The target is a nuclear transport factor 2 family protein from Streptomyces.

Target sequence: MSGSSAAAPRSTASRSDAPRSVADSLRALIGMVGSGDFAPIREIYAEDVVVSHVFGVGEHTRWEGLDELVEHFDRAPLGRFSRTVRDLKVWSTDDPEVAIAEYTIEGHVHATGRTFTQPNVIVARGRRSDGRLVETHDYHHHGMFAVFFGALPEYVKELEAAAA

Starting binder sequence: SEAEEIGKRALAKAQIAHPYLPEDRQDYFLYLVDDSGFALSKGDKKTLEFHRALLQELGQSVIDGTDDEELREMAREILDAFLN

Predicted structure:
Amino acid sequence: MSGSSAAAPRSTASRSDAPRSVADSLRALIGMVGSGDFAPIREIYAEDVVVSHVFGVGEHTRWEGLDELVEHFDRAPLGRFSRTVRDLKVWSTDDPEVAIAEYTIEGHVHATGRTFTQPNVIVARGRRSDGRLVETHDYHHHGMFAVFFGALPEYVKELEAAAA
Amino acid sequence: SEAEEIGKRALAKAQIAHPYLPEDRQDYFLYLVDDSGFALSKGDKKTLEFHRALLQELGQSVIDGTDDEELREMAREILDAFLN
């Protein structure tokens, strides 16, 4: 017999040729939200990214471009509460530019001792070539966030103003 | 840093003072004081200005709601830390 036709131990173990996916970038973003370490934030977005808080009201619902977005993360009060991400599910779709995440934030507000739970959805679009996010639609429950921070009267005023 | 110490002392005072506010404002006052201290430590003038009016209103509500001069002074000290 001339040599085995037994499968060579030719491994498909290998270098990965696949670029980072949009789903990978979205998972990384949510990891940063949980850890509170946003140092890598510029690496997961495109320079011309647009982020929208879809259920948001008032003036701080949309950020255009990476510099504006990074300033938002830098100034957000993310150090005033800790967070644990749970029930994270990230789906790729039949469009390789689009991924969807569902996740829950369990948070602890340091000054008040309150805890809270906030379910979230993000629909993200990114570049096929490197997975960098070019657009996200962030679906947060802003009203429950206002309740847990004691800001419900202010949130009601914002809702009423938006409906006027 | 000096800003961090200012924020810590203001929050400690707010922990004492906040029960003298209406129940539905107590937690938000604590948050406003804490976030104002954070903003001060980062030099974030936009956030300090955003909190100014409500922080002043709630701090004054403590002052107006008590005969305790020590508590009134405590509330004034919280406001002085962040207003200006």

However plausible they look, all structures and binding effects described here are computed, not measured.

## Candidate 1

Predicted binding strength with Leu11 to Val, Gln15 to Ile and Asp35 to Asn is far lower than for the starting design, which remains the incumbent, or best design so far. In the binder's first helix, Gln15 hydrogen-bonds to the backbone of target Ala111, and Leu11 grazes the same residue. Asp35, in helix 2, lies at the edge of target Pro77 and Arg80. Isoleucine cannot make that hydrogen bond and asparagine removes a charge, but the candidate has no reliable bound structure to show which matters.

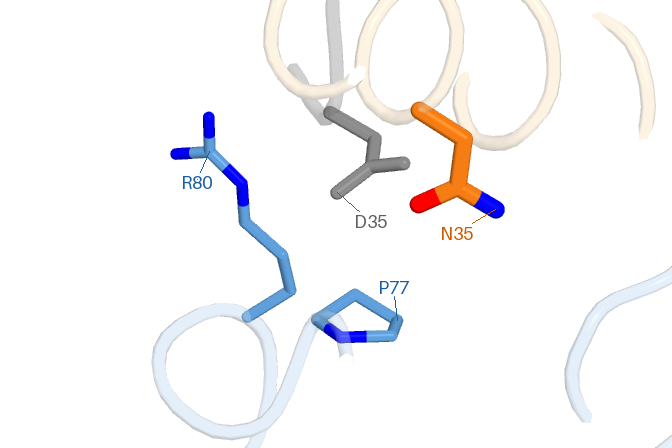
Asp35 to Asn near target Pro77 and Arg80, with the old side chain gray, the new one orange and target residues blue. Dashes in these pictures mark polar contacts in a single prediction; the text goes by what most predictions agree on, which may be fewer bonds.

## Candidate 2

According to the prediction, Asp35 to Trp makes the binder far worse at holding the target. No convincing binding position emerges. Although the aspartate only brushes target Pro77 and Arg80, a small acid probably suits the arginine's surroundings better than a bulky ring.

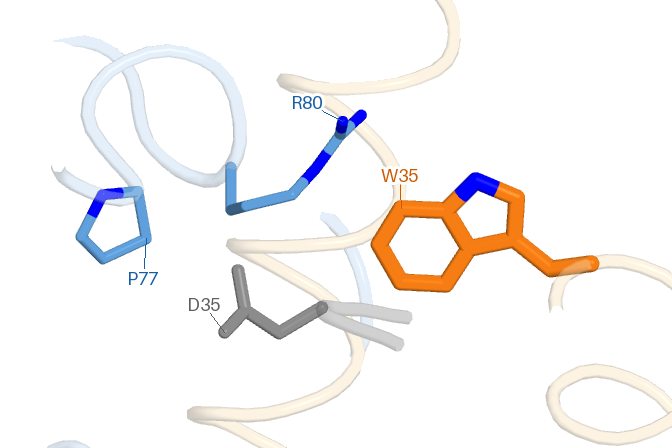
Asp35 to Trp, overlaid on the incumbent's pose, near target Pro77 and Arg80.

## Candidate 3

Once Tyr31 is changed to Arg, affinity is expected to be far lower. This helix 2 tyrosine rests against target Pro77 and Phe149, and the candidate cannot be placed with confidence. A flexible, charged side chain is likely a poor substitute for an aromatic ring on that nonpolar surface.

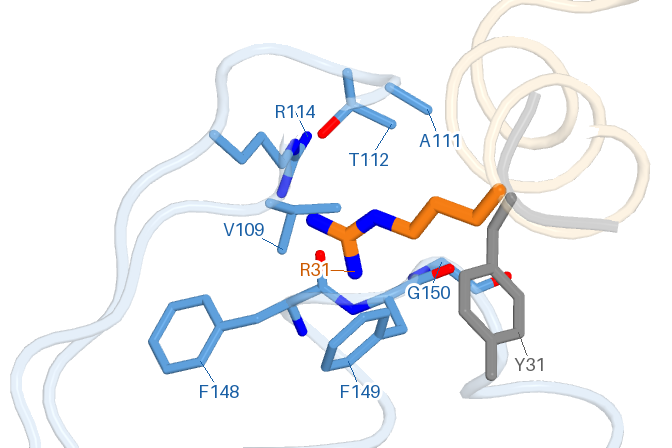
Tyr31 to Arg, overlaid on the incumbent's pose, with target residues including Arg114, Phe148 and Phe149.

## Candidate 4

Modelled binding with Arg25 to Leu, Leu30 to Val and Asp34 to Glu, all in helix 2, seems weaker than for the incumbent. Arg25 forms a salt bridge with target Glu154, Leu30 covers target Ala111 and Thr112, and Asp34 pairs with target Arg80. The mutations remove one charge, shorten a hydrophobic side chain and lengthen an acid. With the new pose uncertain, any of them could be responsible.

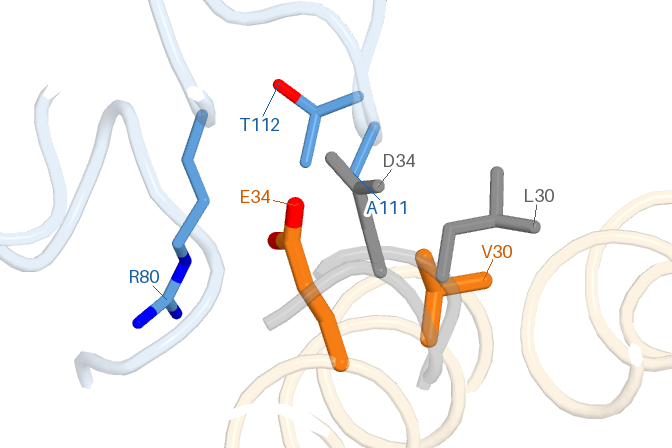
Asp34 to Glu and Leu30 to Val beside target Arg80, Ala111 and Thr112.

## Candidate 5

The prediction is that Leu11 to Trp, Gln15 to Met and Asp34 to Glu leave the binder far less able to hold the target. All three original residues sit near target Ala111, so added bulk may crowd it, and methionine gives up glutamine's hydrogen bonding. There is no dependable pose to check either idea against.

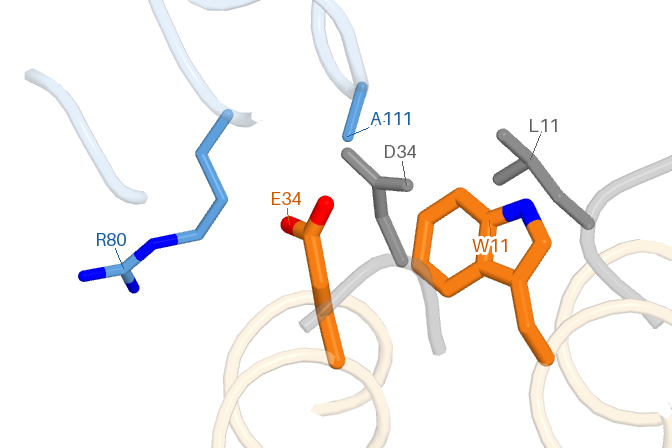
Asp34 to Glu and Leu11 to Trp beside target Arg80 and Ala111.

## Candidate 6

With Phe38 to Tyr and Asp44 to Ser in the sequence, computed affinity is about unchanged, and the incumbent stays. Tyr38, in helix 2, meets target Arg80 as phenylalanine does. The loop residue Ser44 loses the salt bridge to target Arg75, and binder Lys42 loses its bridge to target Asp74. New packing by binder Asp35 on target Arg80 and binder Lys46 on target Arg75 may compensate.

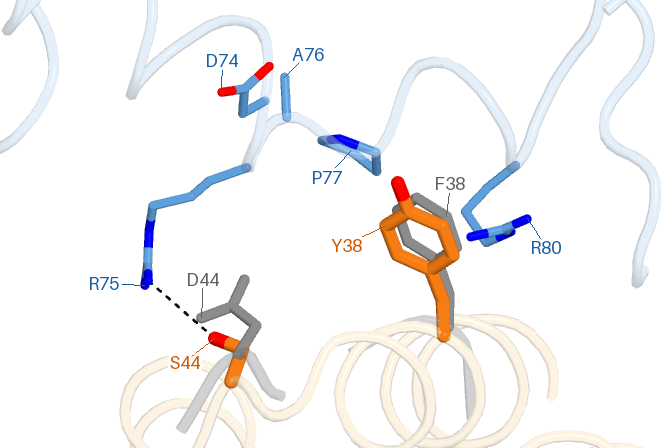
Phe38 to Tyr and Asp44 to Ser near target Asp74, Arg75 and Arg80.

## Candidate 7

Predicted binding strength for the variant with Phe50 to Arg and Leu71 to Ile is higher, making it the new incumbent. Neither position, in helices 3 and 4 respectively, touches the target consistently before or after. Binder Phe38 gains a contact with target Ala76, so the benefit may be indirect, but the contacts do not really explain it.

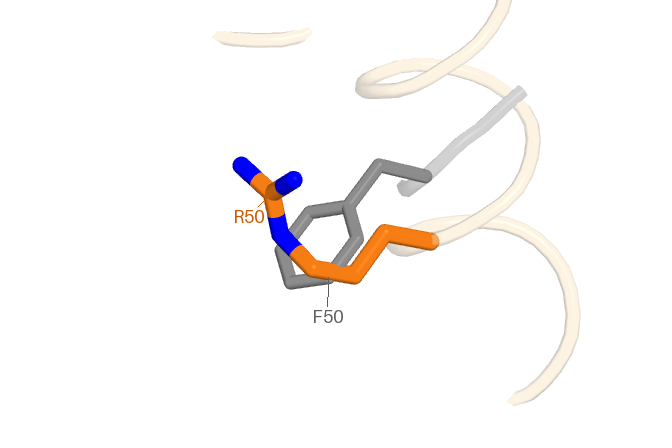
Phe50 to Arg, with no target residue close enough to draw.

## Candidate 8

According to the prediction, Phe38 to Leu loosens the binder's hold on the target. The incumbent's phenylalanine spreads across target Arg75, Ala76, Pro77 and Arg80, whereas leucine reaches only Arg80. Binder Lys42 also trades its salt bridge with target Asp74 for a backbone hydrogen bond. This single mutation suggests that the patch needs a broad, flat ring, and that hydrophobicity alone is not enough.

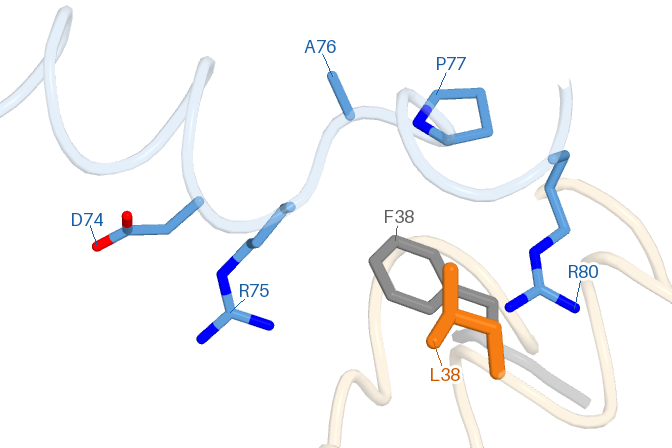
Phe38 to Leu beside target Arg75, Ala76, Pro77 and Arg80.

## Candidate 9

Once Leu11 to Glu, Asp27 to Ser and Phe38 to Glu are in place, predicted affinity falls sharply. Glu11 makes no lasting contact, and Ser27, in helix 2, gives up a salt bridge with target Arg114 to lie against target Phe149. Glu38 pairs with target Arg75 but lacks the ring's wide coverage. The binder shifts, and its Gln15 and Asp34 let go of target Ala111. One new salt bridge apparently cannot repay these losses.

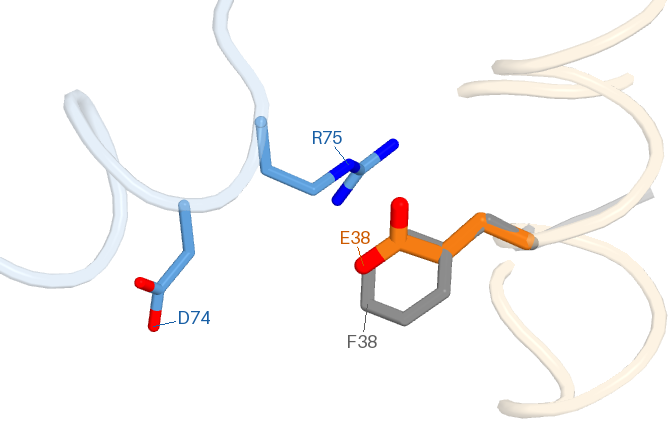
Phe38 to Glu near target Asp74 and Arg75, with the incumbent overlaid on the new pose.

## Candidate 10

Computed binding with Arg25 to Met, Gly43 to Trp and Asp44 to Met seems far weaker than for the incumbent. The methionines cannot keep the salt bridges to target Glu154 and Arg75. Tryptophan replaces a loop glycine that just reaches target Arg75, and may restrict how the loop bends. No trustworthy complex emerges to separate these possibilities.

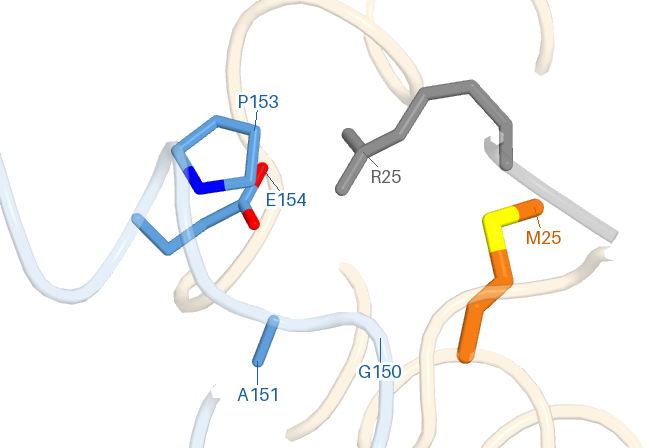
Arg25 to Met, overlaid on the incumbent's pose, near target Gly150, Pro153 and Glu154.

## Candidate 11

In the prediction, Leu30 to Ala, Lys42 to Met and Leu54 to His make the binder worse at holding the target. Ala30 touches target Ala111 instead of Thr112, Met42 drops the salt bridge to target Asp74, and His54, in helix 3, only skims target Glu154, where leucine packs. Binder Phe38 also loses target Ala76 and Pro77, so several small losses may be adding up.

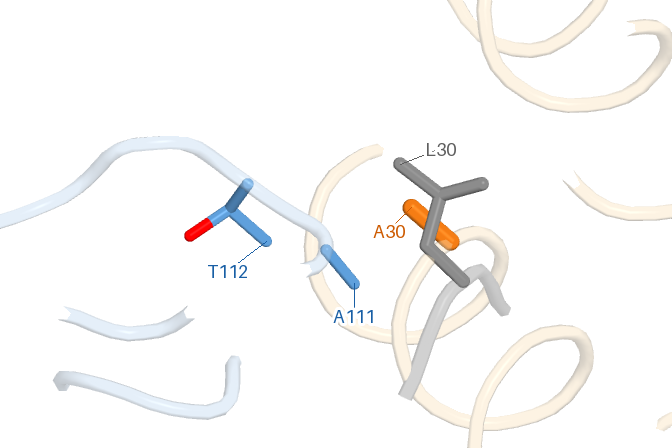
Leu30 to Ala beside target Ala111 and Thr112.

## Candidate 12

With Tyr28 to Trp and Phe38 to Lys, affinity is expected to be lower. Trp28, in helix 2, keeps target Gly150 and Ala151, leaves Glu154, and gains packing and a backbone-to-backbone hydrogen bond with target Phe149. Lys38 bonds to the backbone of target Asp74 but retains only Arg75 of the ring's partners. The pose moves, breaking the links from binder Gln15 to target Ala111 and binder Asp27 to target Arg114. Local gains can thus carry costs elsewhere.

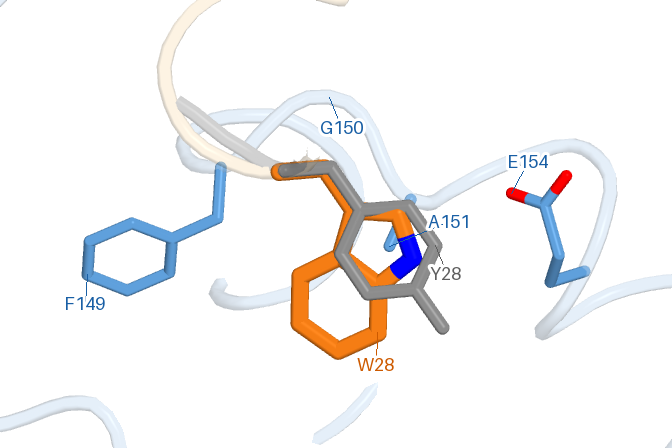
Tyr28 to Trp near target Phe149, Gly150, Ala151 and Glu154, with the incumbent overlaid on the new pose.

## Candidate 13

Predicted binding strength for the Arg25 to Pro variant is far below the incumbent's. Arginine hydrogen-bonds to the backbone of target Gly150, leans on Pro153 and pairs with Glu154, while the candidate has no well-defined pose. Besides removing that side chain, proline lacks a backbone NH and constrains the chain, so it may distort this end of helix 2.

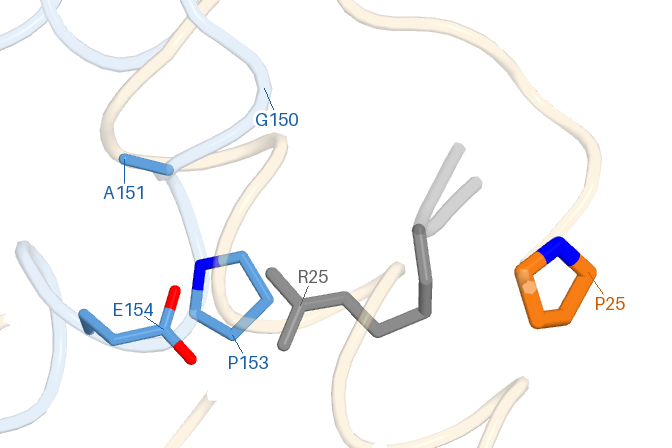
Arg25 to Pro, overlaid on the incumbent's pose, near target Gly150, Pro153 and Glu154.

## Candidate 14

According to the prediction, Asp34 to Trp greatly weakens the binder's hold. Aspartate fits between target Ala111 and Arg80, forming a salt bridge with the latter. Tryptophan is neutral and probably too large, and its placement is uncertain. Both candidates carrying Glu34 also lose, which is consistent with a need for a short acid, though they carry other mutations.

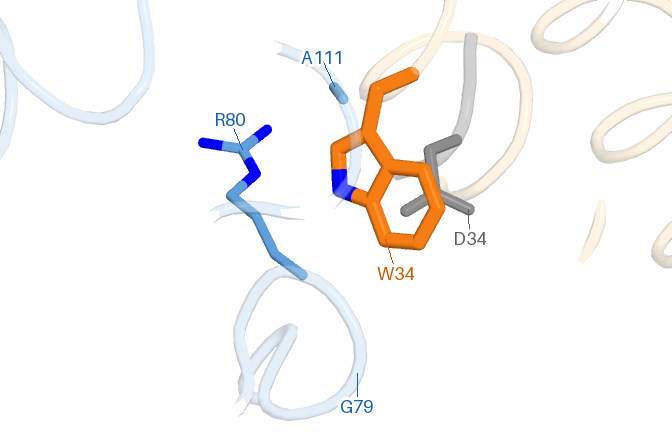
Asp34 to Trp beside target Gly79, Arg80 and Ala111.

## Candidate 15

Once Arg25 to Glu, Leu30 to Ile and Lys42 to Tyr are in the sequence, predicted affinity is far higher, and this candidate becomes the incumbent. Glu25 abandons arginine's contacts, Ile30 covers target Ala111 as well as Thr112, and Tyr42 replaces the salt bridge to target Asp74 with a hydrogen bond to its backbone.

The neighbors rearrange too. Binder Asp27 leaves target Thr112, and binder Tyr28 leaves target Gly150 and Ala151, while binder Tyr31 settles against target Gly150 and Glu154, hydrogen-bonding to the latter. No single mutation can take the credit. Still, Arg25 is dispensable here, so its lost contacts may not fully explain the earlier setbacks at that position.

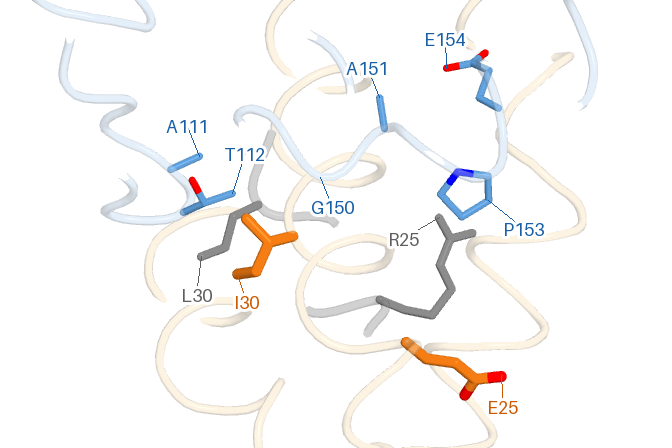
Leu30 to Ile and Arg25 to Glu with target residues including Ala111, Thr112, Gly150 and Glu154.

## Candidate 16

Modelled binding with Phe38 to Tyr, Tyr42 to Glu and His51 to Leu seems far weaker than for the incumbent. Tyr38 keeps target Arg80 but loses Arg75 and Pro77. Glu42 loses the hydrogen bond to target Asp74, whose charge may repel it. In helix 3, Leu51 gives up a faint contact with target Glu154, which now hydrogen-bonds to binder Tyr28 instead of Tyr31. Since Tyr38 is tolerated in candidate 6, the other mutations or the changed surroundings may matter more.

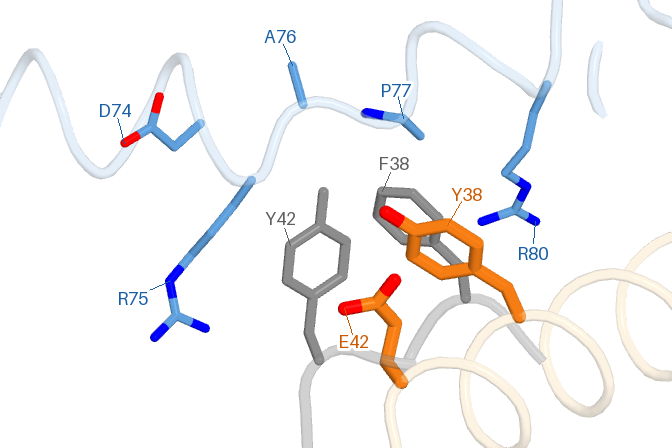
Phe38 to Tyr and Tyr42 to Glu near target Asp74, Arg75, Pro77 and Arg80.

## Candidate 17

By prediction, Tyr28 to His, Tyr31 to Trp and Tyr42 to His make the binder neither clearly better nor worse, so the incumbent stays. His28 remains on target Pro153 and adds a hydrogen bond to Glu154, while Trp31 loses that bond but extends to target Phe149. These gains may offset the losses: His42 no longer bonds to target Asp74, binder Phe38 leaves target Arg75, and binder Arg50 drops a salt bridge that it makes with target Glu154 in the incumbent.

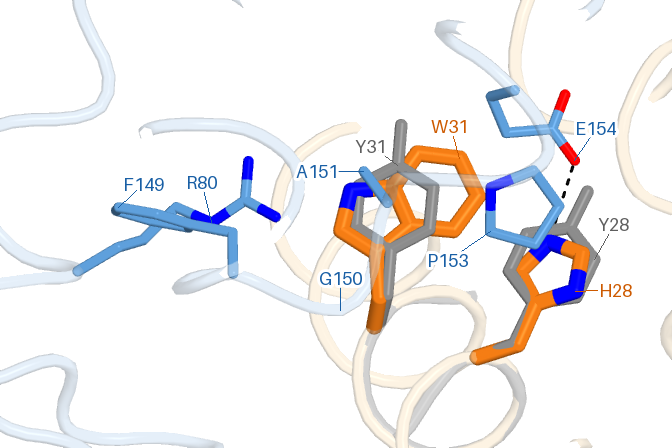
Tyr31 to Trp and Tyr28 to His near target Phe149, Pro153 and Glu154.

## Candidate 18

Once Leu54 is changed to Asp, affinity is expected to be higher, and the mutation is kept. Leucine scarcely reaches target Lys157, whereas aspartate forms a salt bridge with it. Binder His51 also gains a hydrogen bond to target Glu154, although binder Asp44 loses its bridge to target Arg75. Matching the lysine's charge is the likely source of the gain.

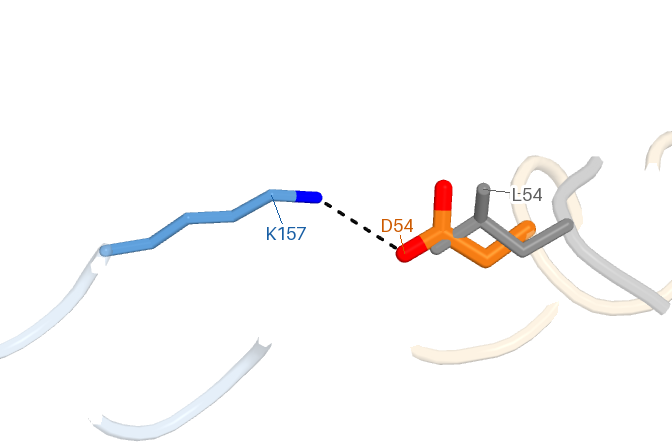
Leu54 to Asp beside target Lys157.

## What the predictions favor

Candidate 18 is the best design overall, with predicted binding far stronger than that of the start. It carries Arg25 to Glu, Leu30 to Ile, Lys42 to Tyr, Phe50 to Arg, Leu54 to Asp and Leu71 to Ile, and its interface is modelled with confidence.

Final binder sequence: SEAEEIGKRALAKAQIAHPYLPEDEQDYFIYLVDDSGFALSYGDKKTLERHRADLQELGQSVIDGTDDEEIREMAREILDAFLN

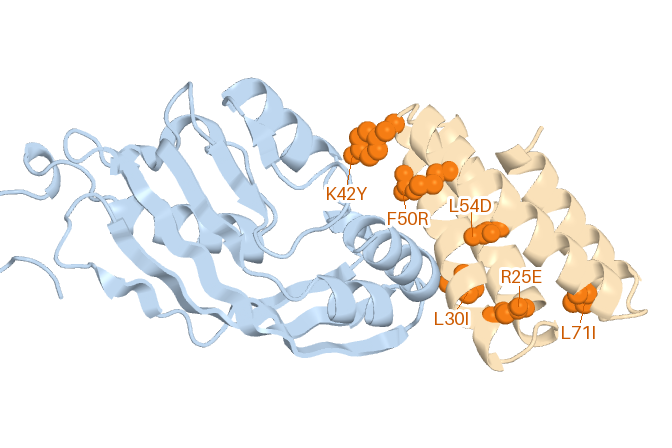
The final complex, with the target pale blue, the binder pale orange and side chains that differ from the start as orange spheres.

The predictions favor an interface built on the binder's second helix, with aromatic rings at positions 31 and 38. Tyr31 covers target Phe149 through Ala151 and hydrogen-bonds to Glu154, while Phe38 spans target Arg75, Pro77 and Arg80. Around them, binder Tyr28 rests on target Pro153, the hydrophobic Leu11 and Ile30 meet target Ala111, and Gln15 and Tyr42 supply hydrogen bonds to the target's backbone at Ala111 and Asp74.

They also favor short acids facing the target's positive charges: binder Asp27 for target Arg114, Asp34 and Asp35 for target Arg80, and Asp54 for target Lys157. Helix 3 answers the target's acids, with Lys46 facing target Glu59, and Arg50 and His51 facing target Glu154. Position 25 needs no direct contact, and the salt bridges from positions 42 and 44 appear expendable.

The changes to avoid are tryptophan at binder position 34 or 35, proline at 25, arginine at 31 and the loss of the ring at 38, along with combinations that gain a local contact while pulling the binder away from target Ala111 and Arg114.